Reading a nanobody against the toxin RelE, one substitution at a time

The surface of a small, lysine-rich protein poses an awkward chemical problem. Greasy side chains offer a binder somewhere to bury its own, but positively charged lysines sit among them, inviting acidic partners. A binder must decide at each position whether to answer the grease or the charge, and a side chain that serves one may fail the other.

The target here was the toxin RelE from an Alphaproteobacteria bacterium, a member of a family known for cutting messenger RNA. The binder was a nanobody, whose three loops, CDR1 to CDR3, do most of the touching. Every structure and every binding outcome described below was computed; none was measured at the bench. Residues are numbered sequentially along each chain, not by an antibody scheme.

Target, RelE: MFTVVENPYFIKKASKILTDEQRIELIDFISVNYNRGDTISGSGGVKKLRFAHQTGKGKSGASRVIYLVLDQKGCVHLIDIFEKNTKENLSDADKNAMKKLTEILKK

Starting nanobody: QVQLVESGGGLVQSGDSLRLSCTASGRTFIEYIMGWYRQAPGKRRELVADILVTGSTLYADSVKGRFTISRDNTKDTVYLQMNSLKPEDTAVYYCNAESIITGIQYWGKGTQVTVSS

Here is the predicted structure of the unmutated complex.
């Protein structure tokens, strides 16, 4: 079980999508299932994972969670969250920016 | 310590567009969630838009579809393109930088936007 760290931007985004109960369910799920997400190529190891939930504050019963696992620290950083059906496009520049962000988080 | 300098405010008519700019200095720009807040007389300061280094955005419902936030990480600058302006958008607009790690926030001095009917 890894410690889950909610980064400030994740908190802002999640408050628009999930109820408090659903947010706790996500934290519990990720604390055990952190290895199940797909790695975003070129991102420095950032993962994406679909989390199915009942419809909360948003329109969808599923969200995509963006997170980074820091194995040597035994923690997972929740970075961002999107509703399913929200368009998500990462350019090569966006992926490089995410890689730089992971370098900051690893320190 | 992050210093933030806004520009681009002014007086415009309903339906016009304005573009605000905010340049950051002092610390690594990519660490910060960049954002615009506004405060109208007699009201609390409210979030207008945020943008993460990855380009992910969050907008207030009242501006969605009319305003666009963007950032240029090579110039340490964030922009707010404000289209279809309404008198209700009249406010002082503040640039904000919030550390994604600590949540510590830095604020600009603000720039006045006034939209006449």

In the starting model, the binder's I30 and I101 lay against the target's I104, while V53 and I100 met the target's L101. The binder's D50 and E98 both formed salt bridges with the target's K12. The binder's L58 lay along the target's K12, K13 and K16, and S56 hydrogen-bonded to the target's K13 and D80. Each design below was built on the best design so far.

The first design combined three substitutions, D50L/I51V/G103D. If they were made, binding of this binder to the target would probably be improved. In CDR2, D50 gave up its salt bridge with the target's K12, and L50 lay against Y9 and K12 instead. V51 lost a faint contact with Y9, while D103 in CDR3 gained a fuller one with P8. Elsewhere, the binder's D61 formed a salt bridge with the target's K16. Leucine can use the greasy parts of Y9 and K12, which may have helped, but the three changes could not be separated. L50, V51 and D103 were all carried forward.

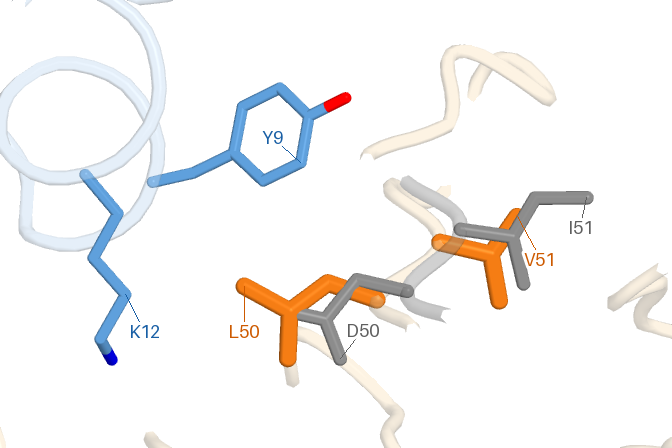
D50L and I51V beside the target's Y9 and K12, with the old side chains in gray, the new ones in orange and the target's residues in blue. Here and below, any dashes link polar atoms that lie close in one sampled model; the text counts only contacts that most of the models share.

The next design changed one CDR2 residue, T54V. With T54V, the binder was predicted to bind the target less avidly. T54 had rested on the target's M98; V54 kept that contact and added D94 and A97. On paper this looks like a gain, so the contacts do not explain the result. They are a reminder that more neighbors need not mean a better interface. T54 stayed.

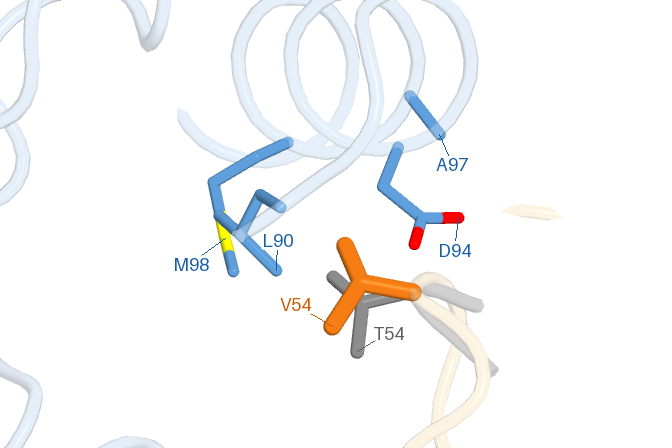
T54V beside the target's L90, D94, A97 and M98.

L58, also in CDR2, was then replaced by its isomer, L58I. Given this substitution, the binder would likely bind the target much worse. L58 had run along the target's K12, K13 and K16, touching the carbon chains of these lysines. For I58 the model gave no placement that could be trusted, so its contacts cannot be compared. The two side chains are equally greasy and equal in size, so the difference probably lies in their shape. L58 was kept.

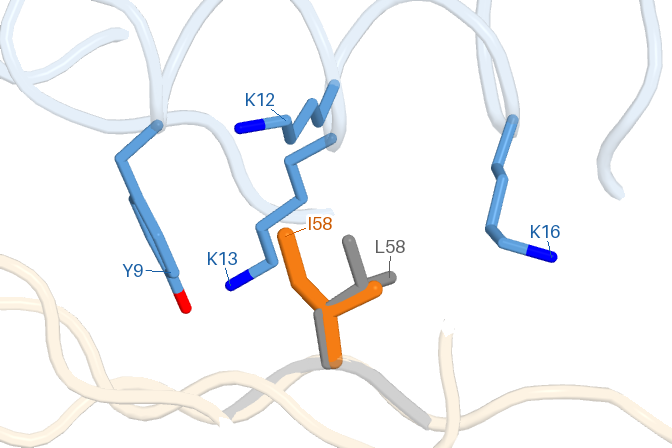
L58I, laid onto the earlier design's pose, beside the target's Y9, K12, K13 and K16.

Another design joined I30V/Y59K/E98D, touching all three loops. The interface with the target after these substitutions was plausibly far less stable. Before them, I30 sat against the target's K100 and I104, Y59 grazed K16, and E98 both touched P8 and held a salt bridge with K12. Afterward no reliable pose emerged. K59 would have brought a positive charge toward the positive K16, a likely source of trouble, but the blame cannot be divided among the three. None was carried forward.

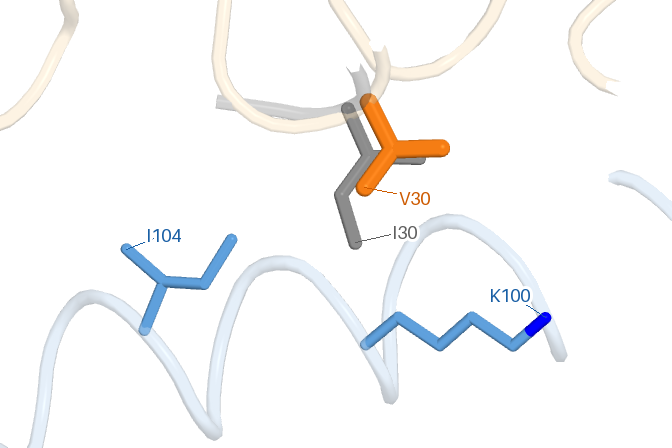
I30V, laid onto the earlier design's pose, beside the target's K100 and I104.

The following design was S56R/E98D/D103Y. This variant was predicted to bind the target far less tightly than the best design so far. S56 had been a busy small residue: its backbone hydrogen-bonded to the target's Y9, and it made further hydrogen bonds to Y9, K13 and D80. E98 had its salt bridge with K12, and D103 lay on P8. The new arrangement could not be modelled with confidence. Arginine is much larger than serine and may not have fitted the same space, though either CDR3 change could also have contributed. All three were dropped.

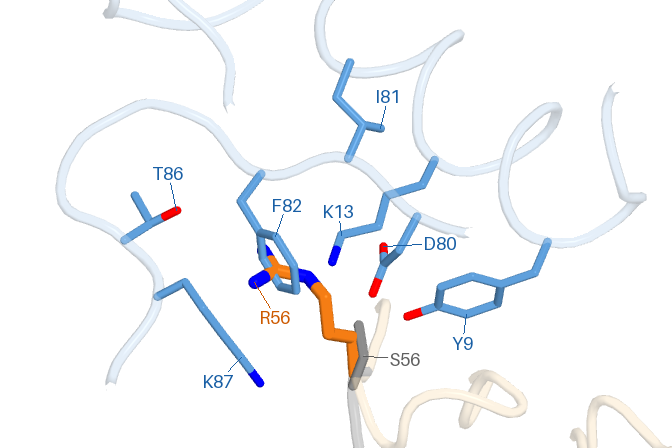
S56R, laid onto the earlier design's pose, beside the target's Y9, K13, D80, I81, F82, T86 and K87.

Position 54 came up again, this time as T54H. If tested, this design should come out far behind the best design so far. T54 had rested on the target's M98, a greasy side chain. Histidine is larger but its ring is polar, so it was probably a poor partner for methionine. The model offered no dependable pose in which to check that idea. T54 remained in place.

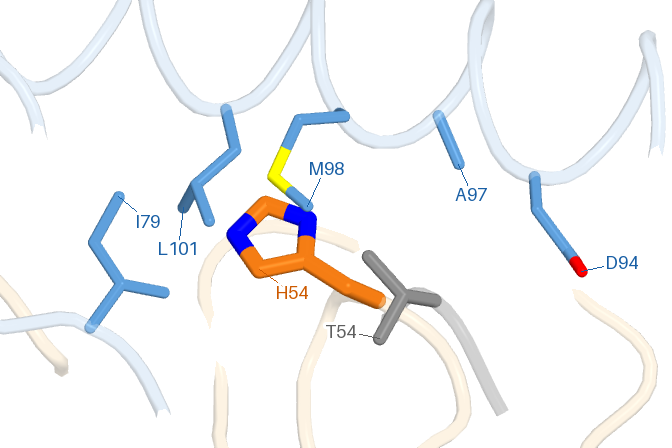
T54H, laid onto the earlier design's pose, beside the target's I79, D94, A97, M98 and L101.

Three modest-looking changes came next, I30L/E31D/I100L. If they were made, binding of this binder to the target would probably be badly compromised. I30 had touched the target's K100 and I104, E31 had also touched I104, and I100 in CDR3 had lain against L101 and L105. None of the replacements changed the character of its residue: greasy stayed greasy and acidic stayed acidic. The likeliest fault is therefore fit, but with no trustworthy pose and three changes at once, the culprit stayed unknown. The original residues were retained.

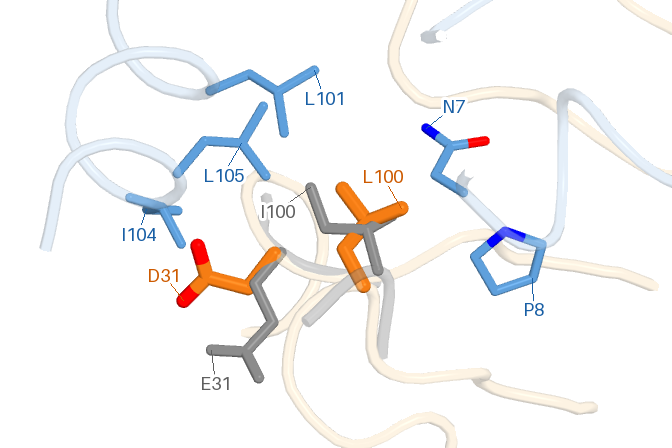
I100L and E31D, laid onto the earlier design's pose, beside the target's N7, P8, L101, I104 and L105.

A single substitution in CDR1, I30S, followed. With I30S, the binder might well bind the target far less avidly, according to the prediction. Here nothing else had changed, so the loss belongs to this position. I30 had covered the target's I104 and the side chain of K100. Serine is small and polar, and probably left that greasy contact unfilled. No firm pose was found for S30, and I30 was kept.

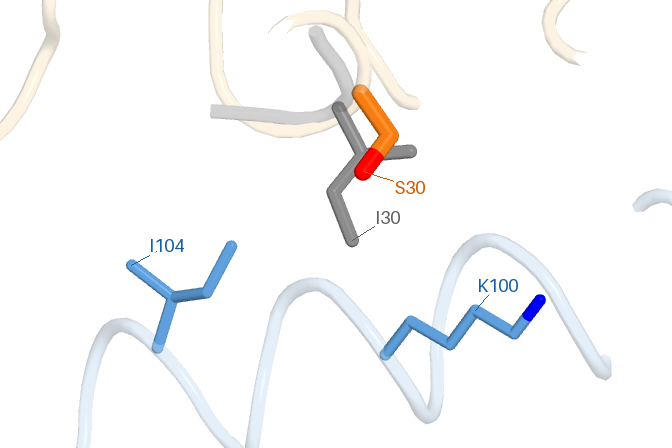
I30S, laid onto the earlier design's pose, beside the target's K100 and I104.

The other CDR1 isoleucine was tested alone as I33M. Given it, the binder would likely bind the target much worse. This time the model did place the side chain. I33 had touched the target's P8 and Y9, whereas M33 kept only Y9. Two neighbors suffered as well: E98 lost its salt bridge with K12, and D103 came away from P8. Methionine is as greasy as isoleucine but longer and more flexible, so it may have disturbed its surroundings. I33 stayed.

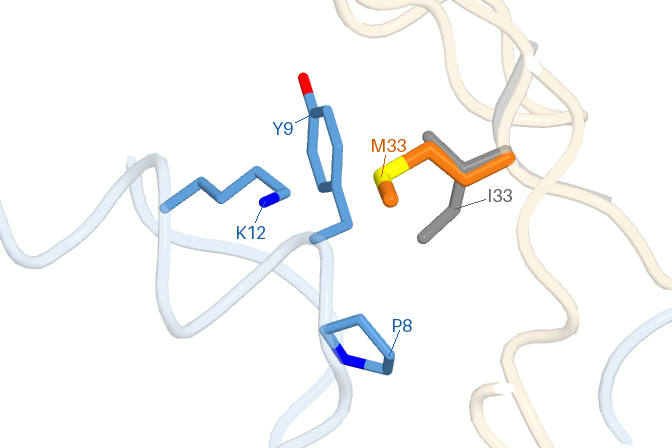
I33M beside the target's P8, Y9 and K12.

Next came I33F/S56V/D103Y. The interface with the target after these substitutions was plausibly far less stable. I33 had been lying against the target's P8 and Y9, S56 had been hydrogen-bonding to Y9, K13 and D80, and D103 had been resting on P8. The new side chains could not be placed reliably. Valine's side chain cannot form hydrogen bonds, so S56V probably cost something, but its share cannot be isolated. The best design so far was unchanged.

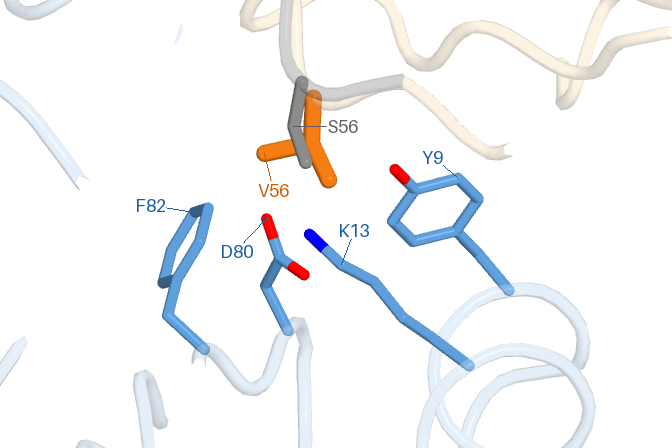
S56V, laid onto the earlier design's pose, beside the target's Y9, K13, D80 and F82.

The design after that carried I30M/T57L/L58M. It was predicted to bind the target far less tightly than the best design so far. I30 had met the target's K100 and I104, and L58 its K12, K13 and K16. T57 had made its hydrogen bond to Y9 through its backbone, so swapping its side chain did not remove the bonding group itself. The loss may instead reflect poorer fit of the new greasy side chains, but there was no sound pose to confirm it. All three were set aside.

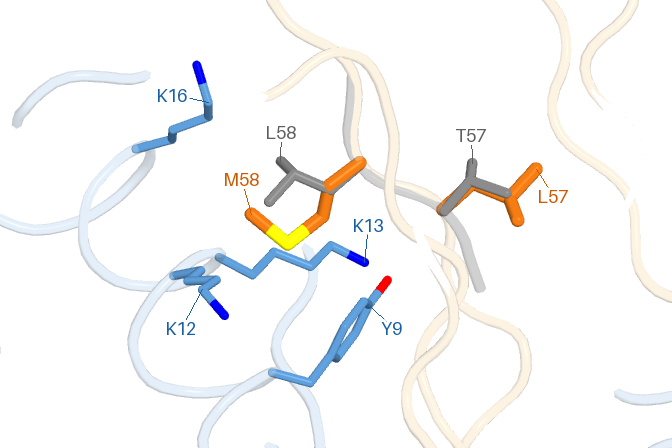
L58M and T57L, laid onto the earlier design's pose, beside the target's Y9, K12, K13 and K16.

I33F/L52Q/S99I was the next combination. If tested, it should come out far behind the best design so far. I33 had touched the target's P8 and Y9, L52 had lain against Y9, and S99 had only skimmed P8. Glutamine is polar where leucine was greasy, which probably suited the ring of Y9 less well. Again no convincing pose appeared, and the three effects remained tangled. None was carried forward.

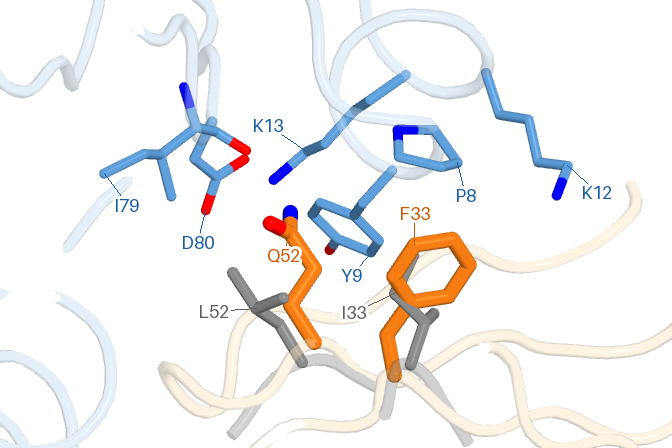
L52Q and I33F, laid onto the earlier design's pose, beside the target's P8, Y9, K12, K13, I79 and D80.

The next design rearranged the acids, with L50D/T54D/E98V. If these substitutions were made, binding of this binder to the target would probably be severely compromised. L50 had contacted the target's Y9 and K12, T54 its M98, and E98 had paired with K12. D54 would have put a negative charge against greasy M98, a likely mismatch. Without a reliable pose, however, the outcome could not be assigned to any one change. L50, T54 and E98 stayed.

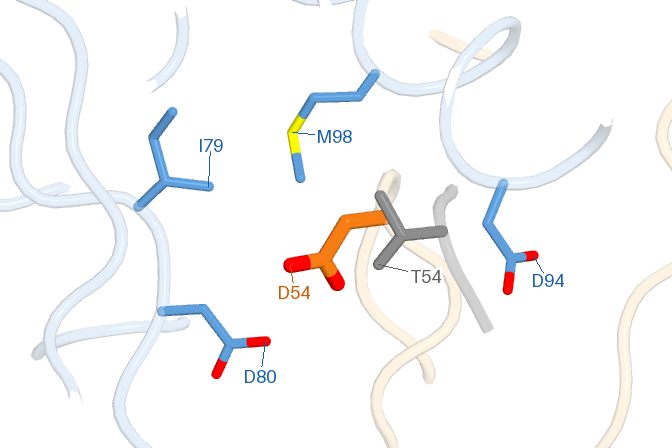
T54D, laid onto the earlier design's pose, beside the target's I79, D80, D94 and M98.

Position 54 was then given the largest natural side chain, T54W. With T54W, the binder was expected to bind the target more avidly. T54 had touched only the target's M98; W54 reached I79, D94, M98 and L101. This came at a price, since E31 left I104, V53 left L101 and D103 drew back from P8. A broad aromatic side chain can cover more greasy surface than threonine, which probably outweighed those losses. W54 was carried forward.

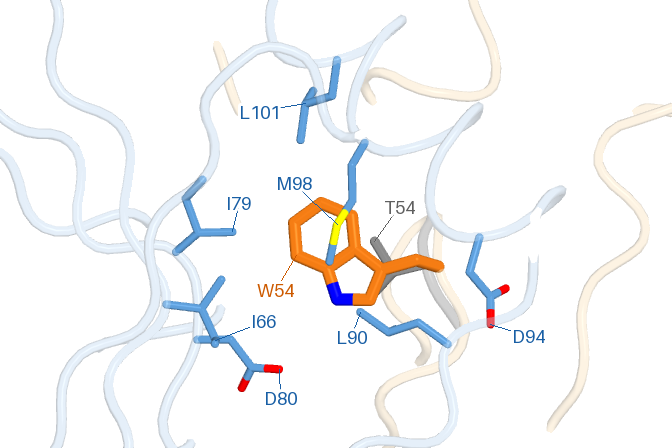
T54W beside the target's I66, I79, D80, L90, D94, M98 and L101.

On this new background, L50D was tried alone. Given it, the binder would likely bind the target much worse. D50 formed a salt bridge with the target's K12 and still touched Y9, and the backbone of I100 gained a hydrogen bond to N7. S56 lost a hydrogen bond to Y9. Aspartate thus won a charged partner and still fell well behind leucine. Placing a charge against the ring of Y9 may have cost more than the salt bridge returned. L50 was kept.

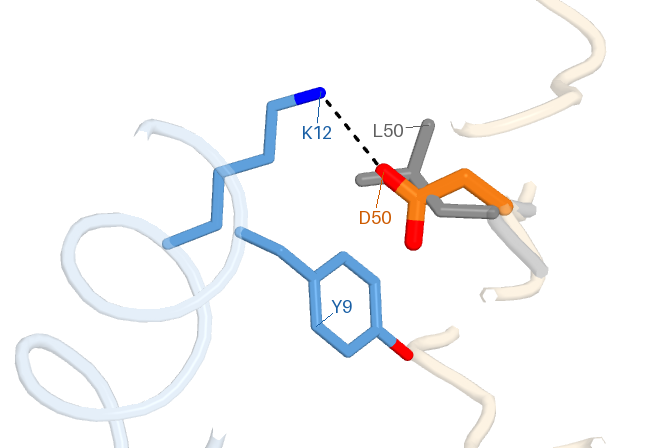
L50D beside the target's Y9 and K12.

A CDR3 combination, E98V/S99H/D103S, followed. The interface with the target after these substitutions was plausibly more stable. E98 gave up its salt bridge with the target's K12, and V98 kept the contact with P8. H99 grazed L105, and S103 lay more fully on P8 than D103 had. Elsewhere E31 regained I104, I33 reached N7 and L47 met K12, while L50 lost K12, V53 lost A97 and W54 lost L101. Valine may suit greasy P8 better than a charged side chain does, but the gain belongs to the three together. All were carried forward.

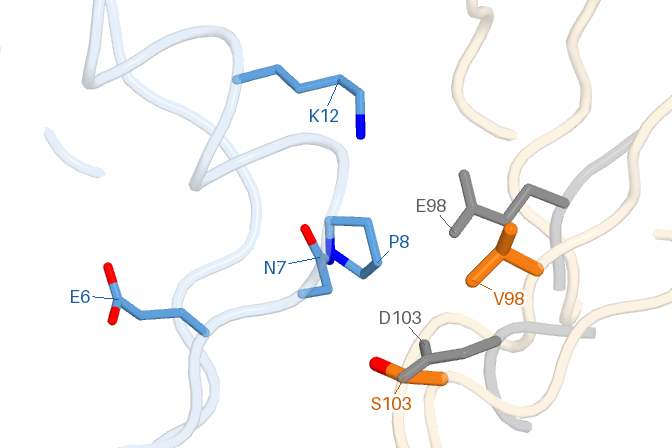
E98V and D103S beside the target's E6, N7, P8 and K12.

Acids returned in L50D/G55S/V98E. This variant was predicted to bind the target less tightly than the best design so far. D50 and E98 each formed a salt bridge with the target's K12, and S55 brushed D94. W54 regained L101, and S56 regained hydrogen bonds to Y9. Against this, I33 lost N7, L47 lost K12 and L52 lost I79. Two acids sharing one lysine probably did not repay the greasy contacts given up, though the three changes were not separated. None was kept.

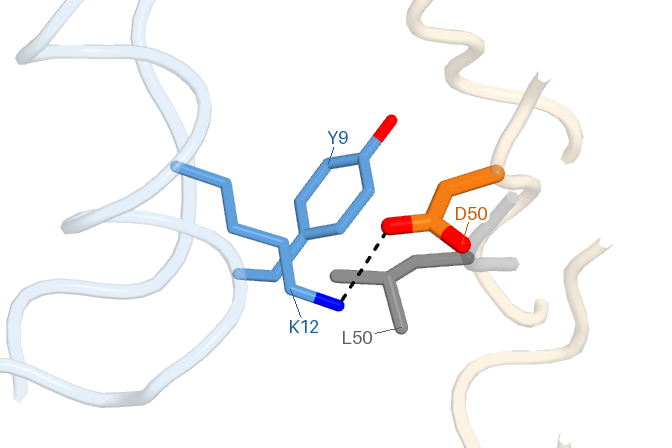
L50D beside the target's Y9 and K12.

The best design overall was therefore the one that had gained E98V/S99H/D103S. Relative to the starting nanobody it carried D50L/I51V/T54W/E98V/S99H/G103S, and it was predicted to bind far better.

Best design: QVQLVESGGGLVQSGDSLRLSCTASGRTFIEYIMGWYRQAPGKRRELVALVLVWGSTLYADSVKGRFTISRDNTKDTVYLQMNSLKPEDTAVYYCNAVHIITSIQYWGKGTQVTVSS

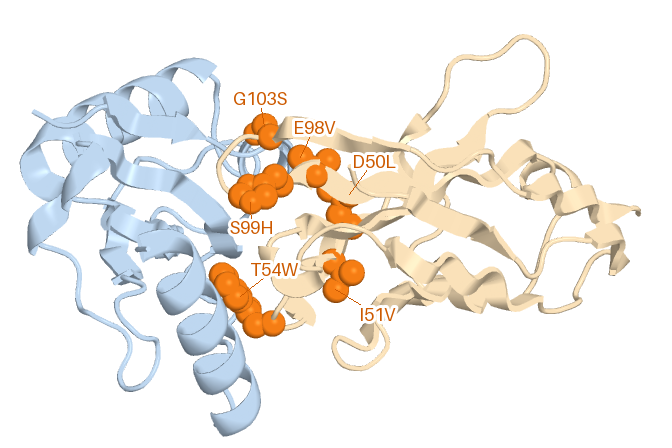
The whole modelled complex, with the target in pale blue, the binder in pale orange and the side chains that differ from the start as orange spheres.

What the predictions favor for this target is a largely greasy binder face with a few well-placed polar contacts. In CDR1, position 30 wants isoleucine against K100 and I104: serine failed alone, and valine, leucine and methionine failed in company. Position 33 also favors isoleucine, near Y9; methionine failed alone and phenylalanine only in combinations.

In CDR2, position 50 favors leucine on Y9. Aspartate there made its salt bridge with K12 and still lost when tested alone. Position 54 favors tryptophan, which spans I79, D94 and M98; valine and histidine each fell short of threonine, so neither grease nor size alone seems enough. Position 58 needs leucine along K12 and K16, since even isoleucine was predicted to be far worse. Serine at 56, bonded to D80, and leucine at 52, on Y9, I79 and D80, look worth keeping, though their replacements were tested only alongside others.

In CDR3, I100 and I101 fill greasy ground around I79, L101, L70 and L105. Valine at 98 and serine at 103, both on P8, belong to the best design, but their separate worth is unproven. The main thing to avoid is chasing the lysines with acids at the expense of greasy contact. The second is assuming that a similar side chain will fit where the original did.